Target, 8-oxo-dGTP diphosphatase from Actinomyces: MLETRRARPGRLVVAAAVLDRLPNAAKTDADRASTAFSPATAPQSAATPDLSPTHAAPRTLLCAARSYPAEHAGQYEFPGGKVEPGETPTAALMRELAEELNLRVRLGAEVLPSPDLAVPPTRAVMPPGAPPGGNRCSDRVANGHVQTGAEAAVAAFPGDDRPAWPAMHGYRMRVWLAEPVGTPPHLGDAHAALRWVPLDEVGALPWLPADRPILEAIRCLLAHTR

Starting design, an 80-residue minibinder: MLSKEEKLDALRKIYRRIDNAIVEFFQSEKNRVLKLFPDSMSEEEREEVEDIFNDMMQAAQDLLDALFVFLLKKIEKEGQ

Predicted complex (target, then binder):
């Protein structure tokens, strides 16, 4: 039996896989638009003998090398950061991209881990002979004592049980596809380099080890939506 | 007296400063511990130490978040 208590599920961080353009995968919603399309409008606009979907296919990924910490400096990552209290995950992501890269984006699909790659919530099981007091009723004695910090933190972050990737420091990470809107990204203090790299070449970069499975999932996702 | 917006801005700067210090402190102390056993720690043992330090770090961050939420609510009530 373990002598130490395991902590709660890891804190949520968010990141973006910023493509030069999002894939043209609106087919799922449009295909399900059995309820939405007015026959009088959709066919004529969609039927203009226009454009091959291949013209919208993403070709490059924005790859960002870390500045910090020293042991990871120069390793590539998906830009993003921690969710702060009072933010939704996507609001935090938009804020982080603006702060780190001066970048506004349109978010696309979330890149979900398969069940075998996802980080499940970690629920500590008190070992037999558990430490005195635990965090049960005695921890919450009502005598003027504010609820424990752990309970307040749970209330501030009411739980994100969505599938997530493992990340540095034991964090849980959720990743979205994105494309730039407006000005190009600018190098900030968080990153030592920014590069637009062809999707078939991104694997050669020195990625953070935790990000490699995410990169592979993105490449597979994009190959299927071609 | 500081305005509501000035208090919020100052509070977020304090929050980020403390959060960054928490991360740096626990990662630094983890590395100090691992350096005590350069040749005698298995991969499994190293992962256990890392997991424990990550848990402690995130527990401290949870307490910081709780303080931040409490103070945000106080500022909102004062600015009513």
């Amino acid at each position: 039996m373990l002598e130490t208590r395991r902590a709660r599920p890891g804190r949520l961080v968010v990141a973006a896989a910023v493509l030069d353009r999002l894939p043209n995968a609106a087919k799922t919603d449009a295909d399900r638009a059995s309820t939405a399309f007015s026959p009088a409008t959709a066919p004529q606009s969609a039927a203009t003998p226009d454009l091959s979907p291949t013209h919208a296919a993403p070709r490059t990924l924005l790859c960002a090398a870390r500045s910090y910490p020293a042991e990871h400096a120069g390793q590539y990552e998906f830009p993003g950061g921690k969710v702060e209290p009072g933010e939704t995950p996507t609001a935090a992501l938009m804020r982080e991209l603006a702060e780190e890269l001066n970048l506004r984006v349109r978010l696309g699909a979330e890149v979900l881990p398969s069940p075998d790659l996802a980080v499940p919530p970690t629920r500590a099981v008190m070992p037999p002979g558990a430490p005195p007091g635990g965090n049960r009723c005695s921890d919450r004695v009502a005598n003027g004592h504010v609820q424990t910090g752990a309970e307040a933190a749970v209330a501030a972050f009411p739980g994100d049980d969505r599938p997530a990737w493992p990340a540095m420091h034991g964090y849980r990470m959720r990743v979205w596809l994105a494309e730039p809107v407006g000005t190009p990204p600018h190098l900030g203090d968080a990153h030592a380099a920014l590069r637009w790299v062809p999707l078939d070449e991104v694997g050669a970069l020195p990625w953070l080890p935790a990000d490699r499975p995410i990169l592979e999932a993105i490449r597979c996702l994009l190959a299927h939506t071609r | 007296m500081l305005s509501k917006e000035e208090k919020l801005d100052a509070l977020r700067k304090i929050y980020r400063r403390i959060d960054n210090a928490i991360v740096e402190f626990f990662q630094s102390e983890k590395n100090r511990v691992l350096k005590l056993f350069p040749d005698s720690m298995s991969e499994e043992e190293r992962e256990e130490v890392e997991d424990i330090f990550n848990d402690m770090m995130q527990a401290a961050q949870d307490l910081l978040d709780a303080l931040f939420v409490f103070l945000l609510k106080k500022i909102e009530k004062e600015g009513q």

The site mixed charged side chains with patches suited to packing. The binder's first helix set Arg12 and Arg16 against target Glu84, and Asp19 against target Lys82. Its second helix ran from target His169 and Tyr171 to Pro85, passing target Arg11, which paired with binder Asp62 and Asp65. All structures and binding outcomes here were computed, not measured.

The first mutant, with leucine in place of Tyr15, arginine in place of Asp55, lysine in place of Asp62 and asparagine in place of Asp65, was predicted to be a far weaker binder than its parent, the starting design. It could not be placed reliably on the target. Removing the acids facing target Arg11 and the ring lying on target Glu84 and Pro85 may have contributed.

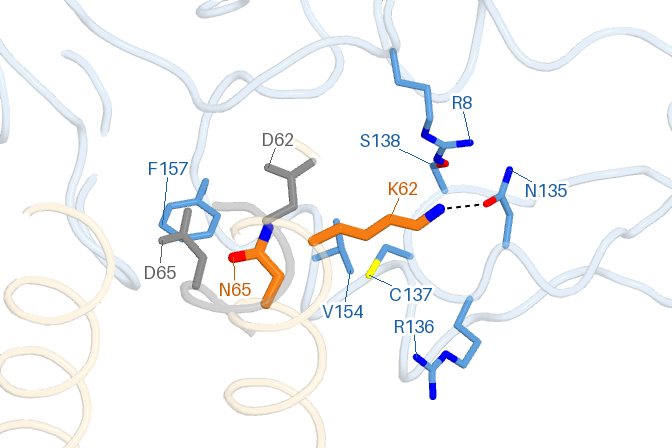
Asparagine in place of Asp65 and lysine in place of Asp62 near target Arg8 and Phe157, with old side chains gray, new ones orange and target residues blue. The close-ups each come from a single predicted structure, whose polar contacts are dashed; the text counts only contacts that most of the models share.

Tighter binding was computed for lysine in place of Asn31, glutamate in place of Leu63 and tyrosine in place of Phe68. Lys31 formed a salt bridge with target Glu71, which asparagine had only brushed. Glu63 gained a hydrogen bond to the backbone of target Gly149, and Tyr68 kept a ring on target Pro85. Either new polar contact could have helped, and this mutant became the parent.

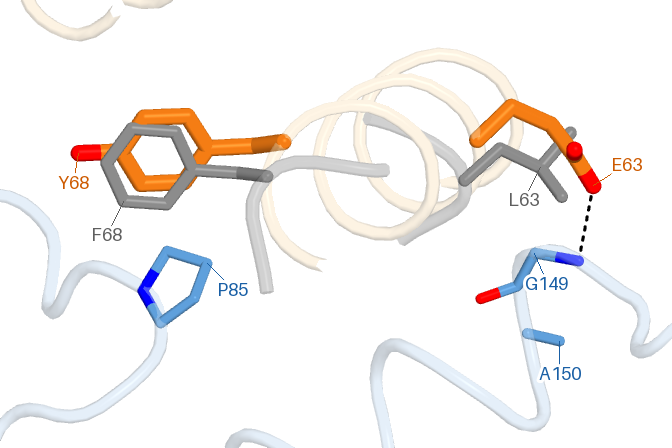
Glutamate in place of Leu63 and tyrosine in place of Phe68, with target Pro85, Gly149 and Ala150.

The mutant with glutamate in place of Asp55 and lysine in place of Gln58 behaved as a compromised binder in the prediction. Position 55 lost its salt bridge to target Arg5. Lys58 bonded to the target backbone at Arg8, giving up glutamine's backbone bonds at Arg11, His169 and Gly170. A positive charge probably sat poorly among these arginines.

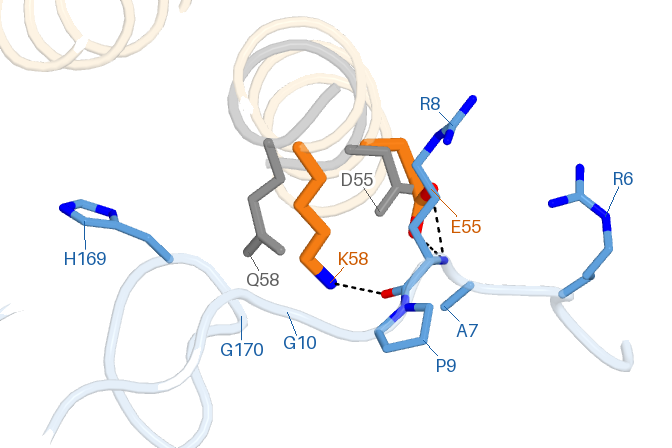
Lysine in place of Gln58 and glutamate in place of Asp55, with target Arg8, Gly10 and Gly170.

The binder bearing glutamate in place of Val23 and histidine in place of Gln58 was expected to stick better than the parent. Where valine had hardly reached the target, Glu23 paired with Lys82 and hydrogen-bonded to Tyr171. His58 lay against target Arg11, Gly170 and Tyr171 and kept the bond to the His169 backbone. Both edits were carried forward, their separate effects unknown.

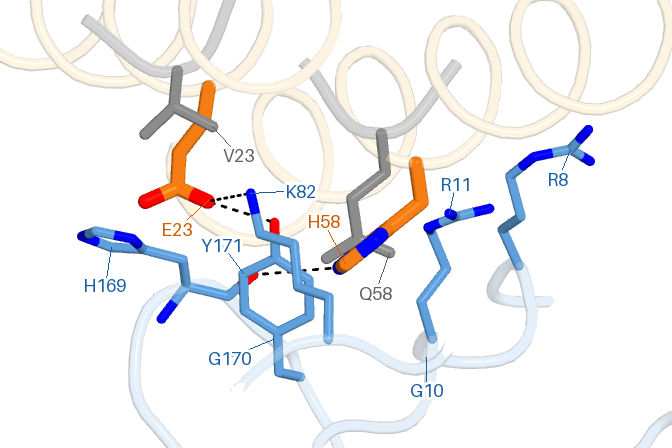
Histidine in place of Gln58 and glutamate in place of Val23, with target Arg11, Lys82, His169 and Tyr171.

With serine in place of Glu24 and phenylalanine in place of both Met57 and Asp65, the mutant was a much weaker predicted binder than the parent. Position 24 stayed off the interface. Phe57 touched target His169 as well as Tyr171, and Phe65 reached target Ala152, Ala153 and Ala156 but lacked aspartate's salt bridge to Arg11. The added bulk may have suited these partly polar spots poorly.

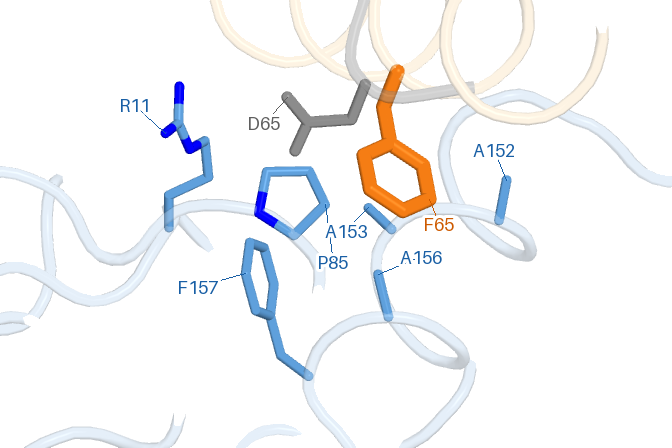
Phenylalanine in place of Asp65, with target Arg11, Pro85, Ala152, Ala153 and Ala156.

Essentially unaltered binding was computed for aspartate in place of both Glu23 and Glu24, leucine in place of Gln27 and glutamate in place of Gln61. The shorter Asp23 still reached target Lys82 and Tyr171, and Leu27 stayed on target His169. Glu61 traded a hydrogen bond to target Arg11 for a salt bridge to Lys82. The parent was kept.

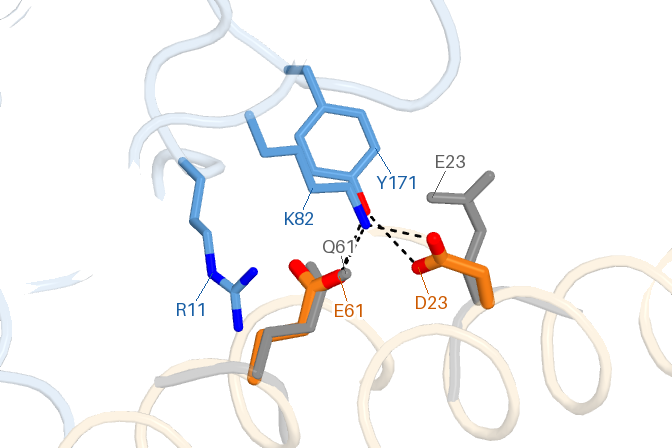
Glutamate in place of Gln61 and aspartate in place of Glu23 near target Arg11, Lys82 and Tyr171, with the old binder laid onto the new pose.

Tryptophan in place of Arg16 and glutamate in place of Gln61 gave a severely compromised binder in the prediction. Trp16 hydrogen-bonded to target Glu84 but could not replace arginine's salt bridges to Glu84 and Glu99. Glu61 again paired with target Lys82. Since that edit had been tolerated in different company, tryptophan was the likelier cause.

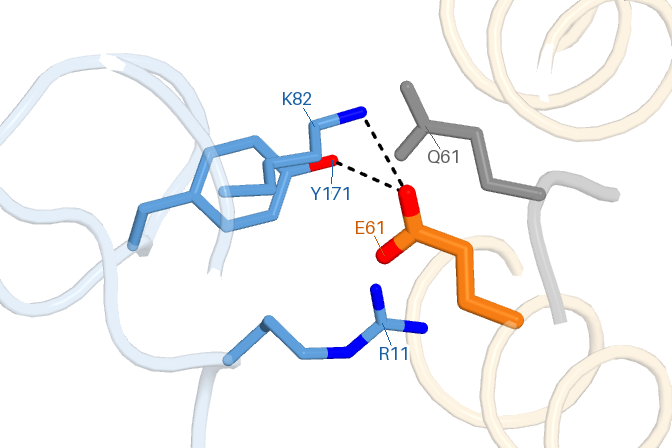
Glutamate in place of Gln61, with target Arg11, Lys82 and Tyr171.

The binder bearing glutamine in place of Arg16, phenylalanine in place of Asn54, histidine in place of Asp62 and phenylalanine in place of Tyr68 was modelled to stick far worse than the parent. Salt bridges disappeared from position 16 to target Glu84 and Glu99, and from position 62 to target Arg8 and Arg11. Phe54 lost touch with target Gly170, while Phe68 stayed on Pro85. Losing charge pairs on both helices was a plausible cause.

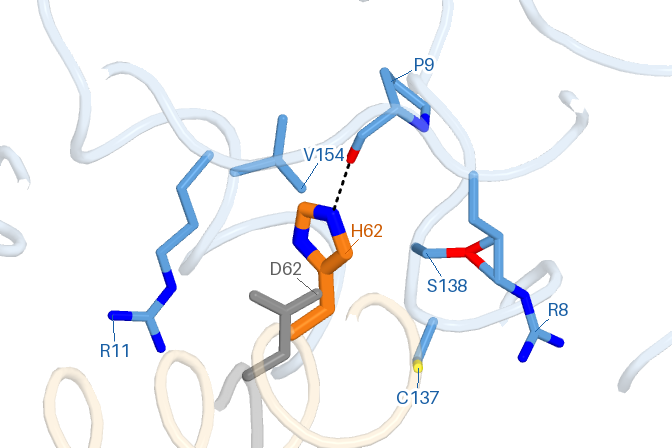
Histidine in place of Asp62, with target Arg8, Pro9 and Arg11.

The mutant with histidine in place of Arg16, serine in place of Asp19 and leucine in place of Gln61 was about level with the parent in predicted binding. His16 hydrogen-bonded to target Glu84, Ser19 gave up the salt bridge to target Lys82, and Leu61 rested on target Arg11 without hydrogen bonds. Binder Arg12 picked up target Glu99, but it had also done so alongside Trp16 and Gln16, so that did not explain the tolerance.

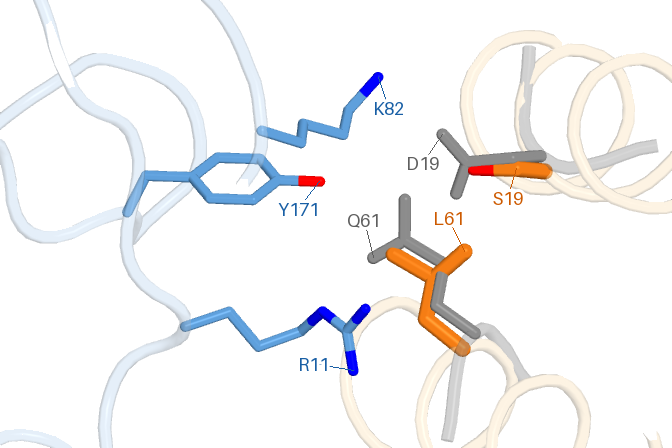
Leucine in place of Gln61 and serine in place of Asp19, with target Arg11, Lys82 and Tyr171.

Little change in binding was computed for asparagine in place of Glu24, proline in place of Lys31, glutamate in place of Asp55 and tryptophan in place of Val69. Pro31 lost the salt bridge to target Glu71, perhaps offset by Trp69 spreading from target Pro85 onto Gly86. This time Glu55 preserved the pairing with target Arg5.

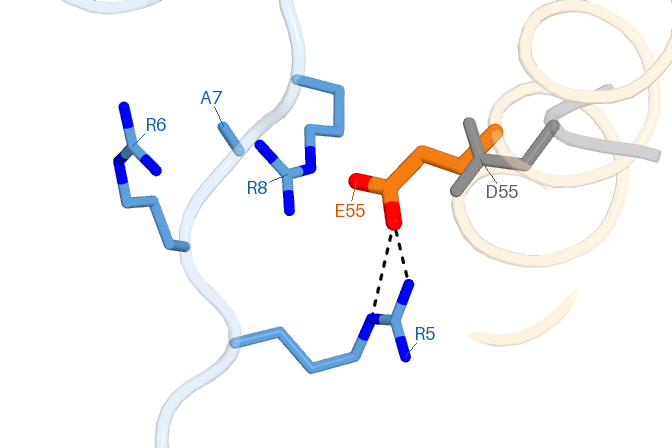
Glutamate in place of Asp55, with target Arg5 through Arg8.

The mutant with leucine in place of Glu23 and asparagine in place of Asp65 was modelled as roughly equivalent to the parent. Leu23 left target Lys82 and Tyr171 for His169, and Asn65 stayed on target Pro85 without bridging to Arg11. Binder Tyr15 and Asp19 engaged that arginine instead, which may have compensated.

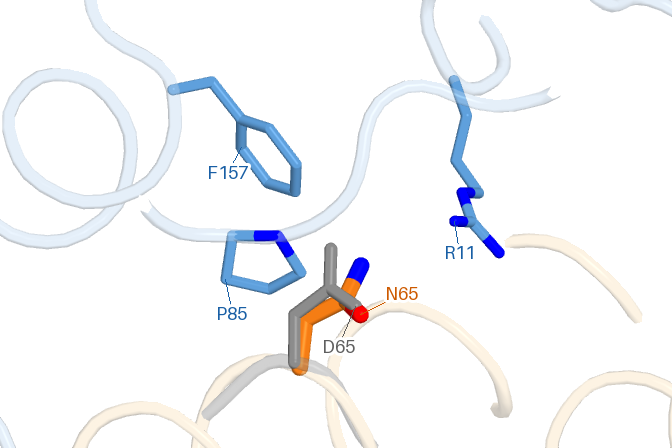
Asparagine in place of Asp65 near target Arg11, Pro85 and Phe157, with the old binder laid onto the new pose.

The binder bearing threonine in place of Asn54 was predicted to stick worse than the parent. Asparagine had fitted against target His169 and Gly170, whereas threonine only grazed them. As this was the sole edit, the result suggested that a shorter side chain, branched close to the backbone, fitted this spot less well.

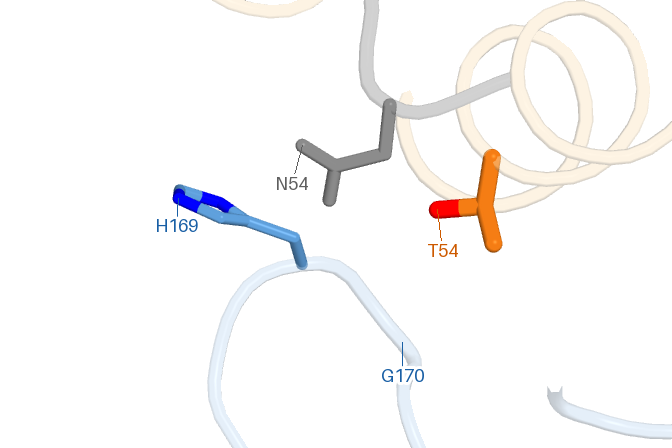
Threonine in place of Asn54, with target His169 and Gly170.

With isoleucine in place of Gln27, the mutant was a stronger predicted binder than the parent. Both residues lay against target His169, and binder Lys30 now hydrogen-bonded to it too. A compact nonpolar side chain may have seated the ring better. Leucine had made similar contacts without a gain, though among other edits. Ile27 was carried forward.

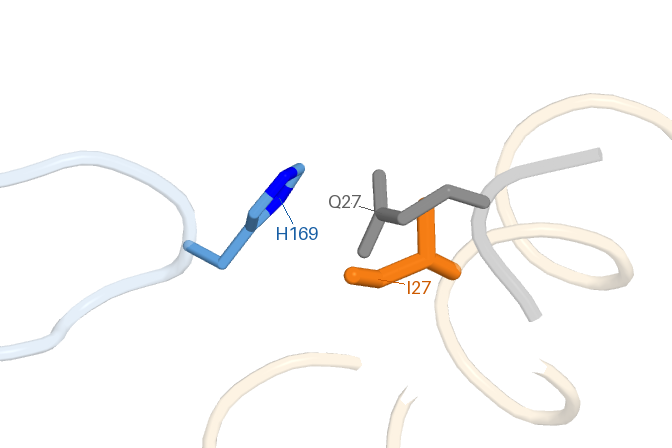
Isoleucine in place of Gln27, with target His169.

Binding was computed to be about unchanged by histidine in place of both Arg12 and Lys30 and alanine in place of Glu48. His12 hydrogen-bonded to target Glu84, which Arg12 only skimmed in this parent. His30 lost the bond to target His169 and Ala48 left target Leu2, suggesting that neither contact was essential.

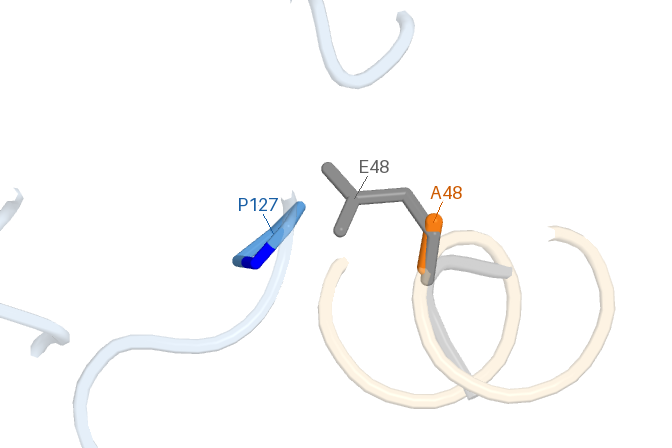
Alanine in place of Glu48 near target Pro127, with the old binder laid onto the new pose.

The mutant with glutamine in place of Asp19, asparagine in place of both Met57 and Gln61, and histidine in place of Ala59 behaved much like the parent in the prediction. In a shifted pose, Gln19 touched target Lys82 without a charge pair. Asn57 hydrogen-bonded to target Tyr171 where methionine had packed, His59 settled on target Arg8, and Asn61 kept target Arg11 but left Tyr171. Gains and losses seemed to balance.

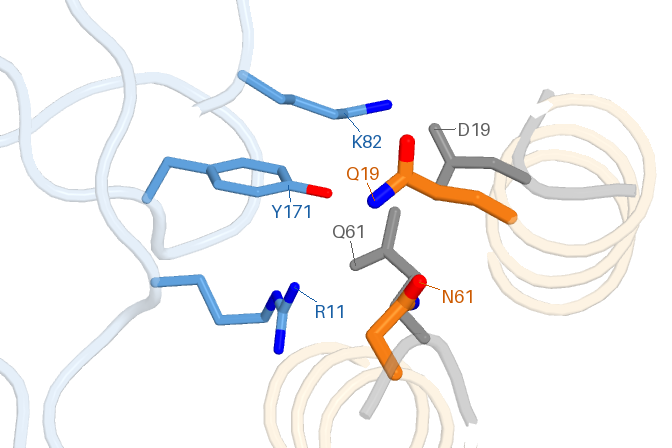
Asparagine in place of Gln61 and glutamine in place of Asp19, with target Arg11, Lys82 and Tyr171.

The binder bearing alanine in place of Glu48, arginine in place of Glu63 and leucine in place of Phe70 was expected to stick about as well as the parent. The pose moved and Ala48 largely withdrew from target Leu2. Position 70 had no lasting contact, and position 63 was marginal before and after, which probably let it tolerate the charge reversal.

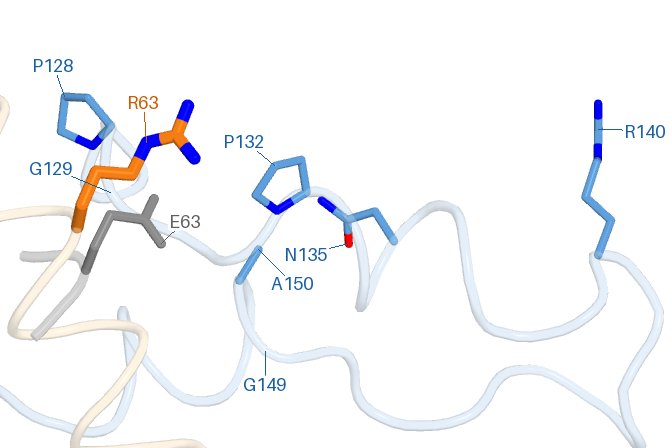
Arginine in place of Glu63, with target Pro128, Asn135 and Gly149.

The mutant with glutamine in place of Glu29, valine in place of Ser40, leucine in place of Glu48 and methionine in place of Gln61 was predicted to be a stronger binder than the parent. Positions 29 and 40 lay off the interface. Leu48 gave target Leu2 a nonpolar partner, and Met61 packed against target Arg11 and Tyr171 where glutamine had hydrogen-bonded. Target Arg11 gained binder Tyr15 and Asp19 as partners and lost Asp62. Better nonpolar packing may have helped, though no edit was isolated, and all four were kept.

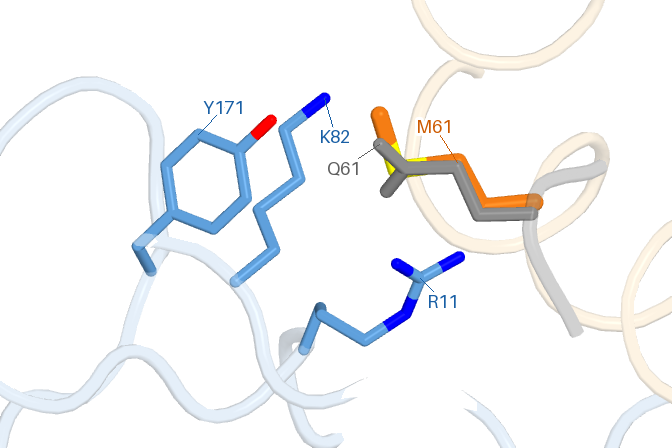
Methionine in place of Gln61, with target Arg11, Lys82 and Tyr171.

That mutant was the best design overall, predicted to bind far better than the start: MLSKEEKLDALRKIYRRIDNAIEEFFISQKKRVLKLFPDVMSEEERELVEDIFNDMMHAAMDELDALYVFLLKKIEKEGQ

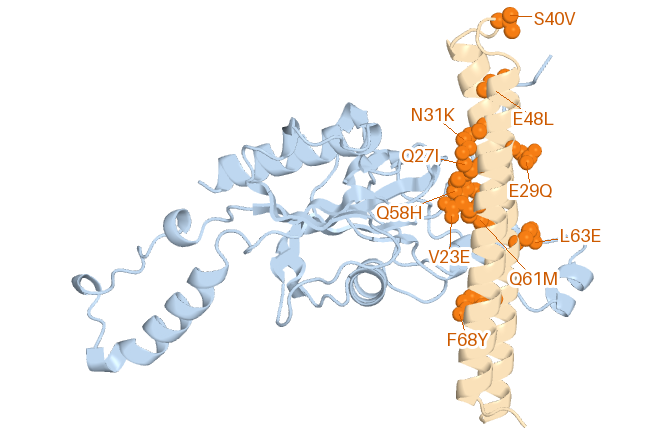
The final complex, with the target pale blue, the binder pale orange and side chains that differ from the start as orange spheres.

Against this target, the predictions favored matching charge patch by patch. The best binder placed Arg12 and Arg16 at the target's acidic Glu84, Glu87 and Glu99, and Lys31 at target Glu71. It set Asp19 and Glu23 against target Lys82, and Asp55, Asp62 and Asp65 against target Arg5, Arg8 and Arg11 respectively. Several of these charges could be removed in combined edits at no net cost, but both mutants that replaced Asp62 fared far worse.

Around target His169, Gly170 and Tyr171, the predictions favored a close fit. Single edits supported isoleucine over glutamine at binder position 27 and asparagine over threonine at 54. Combined edits supported histidine at 58 and methionine at 61, a fairly tolerant position, along with leucine at 48 against target Leu2. The choices to avoid, each seen only alongside other edits, were added positive charge at 55, 58 or 62 facing the target's arginines, phenylalanine at 54, 57 or 65, and tryptophan or glutamine at 16.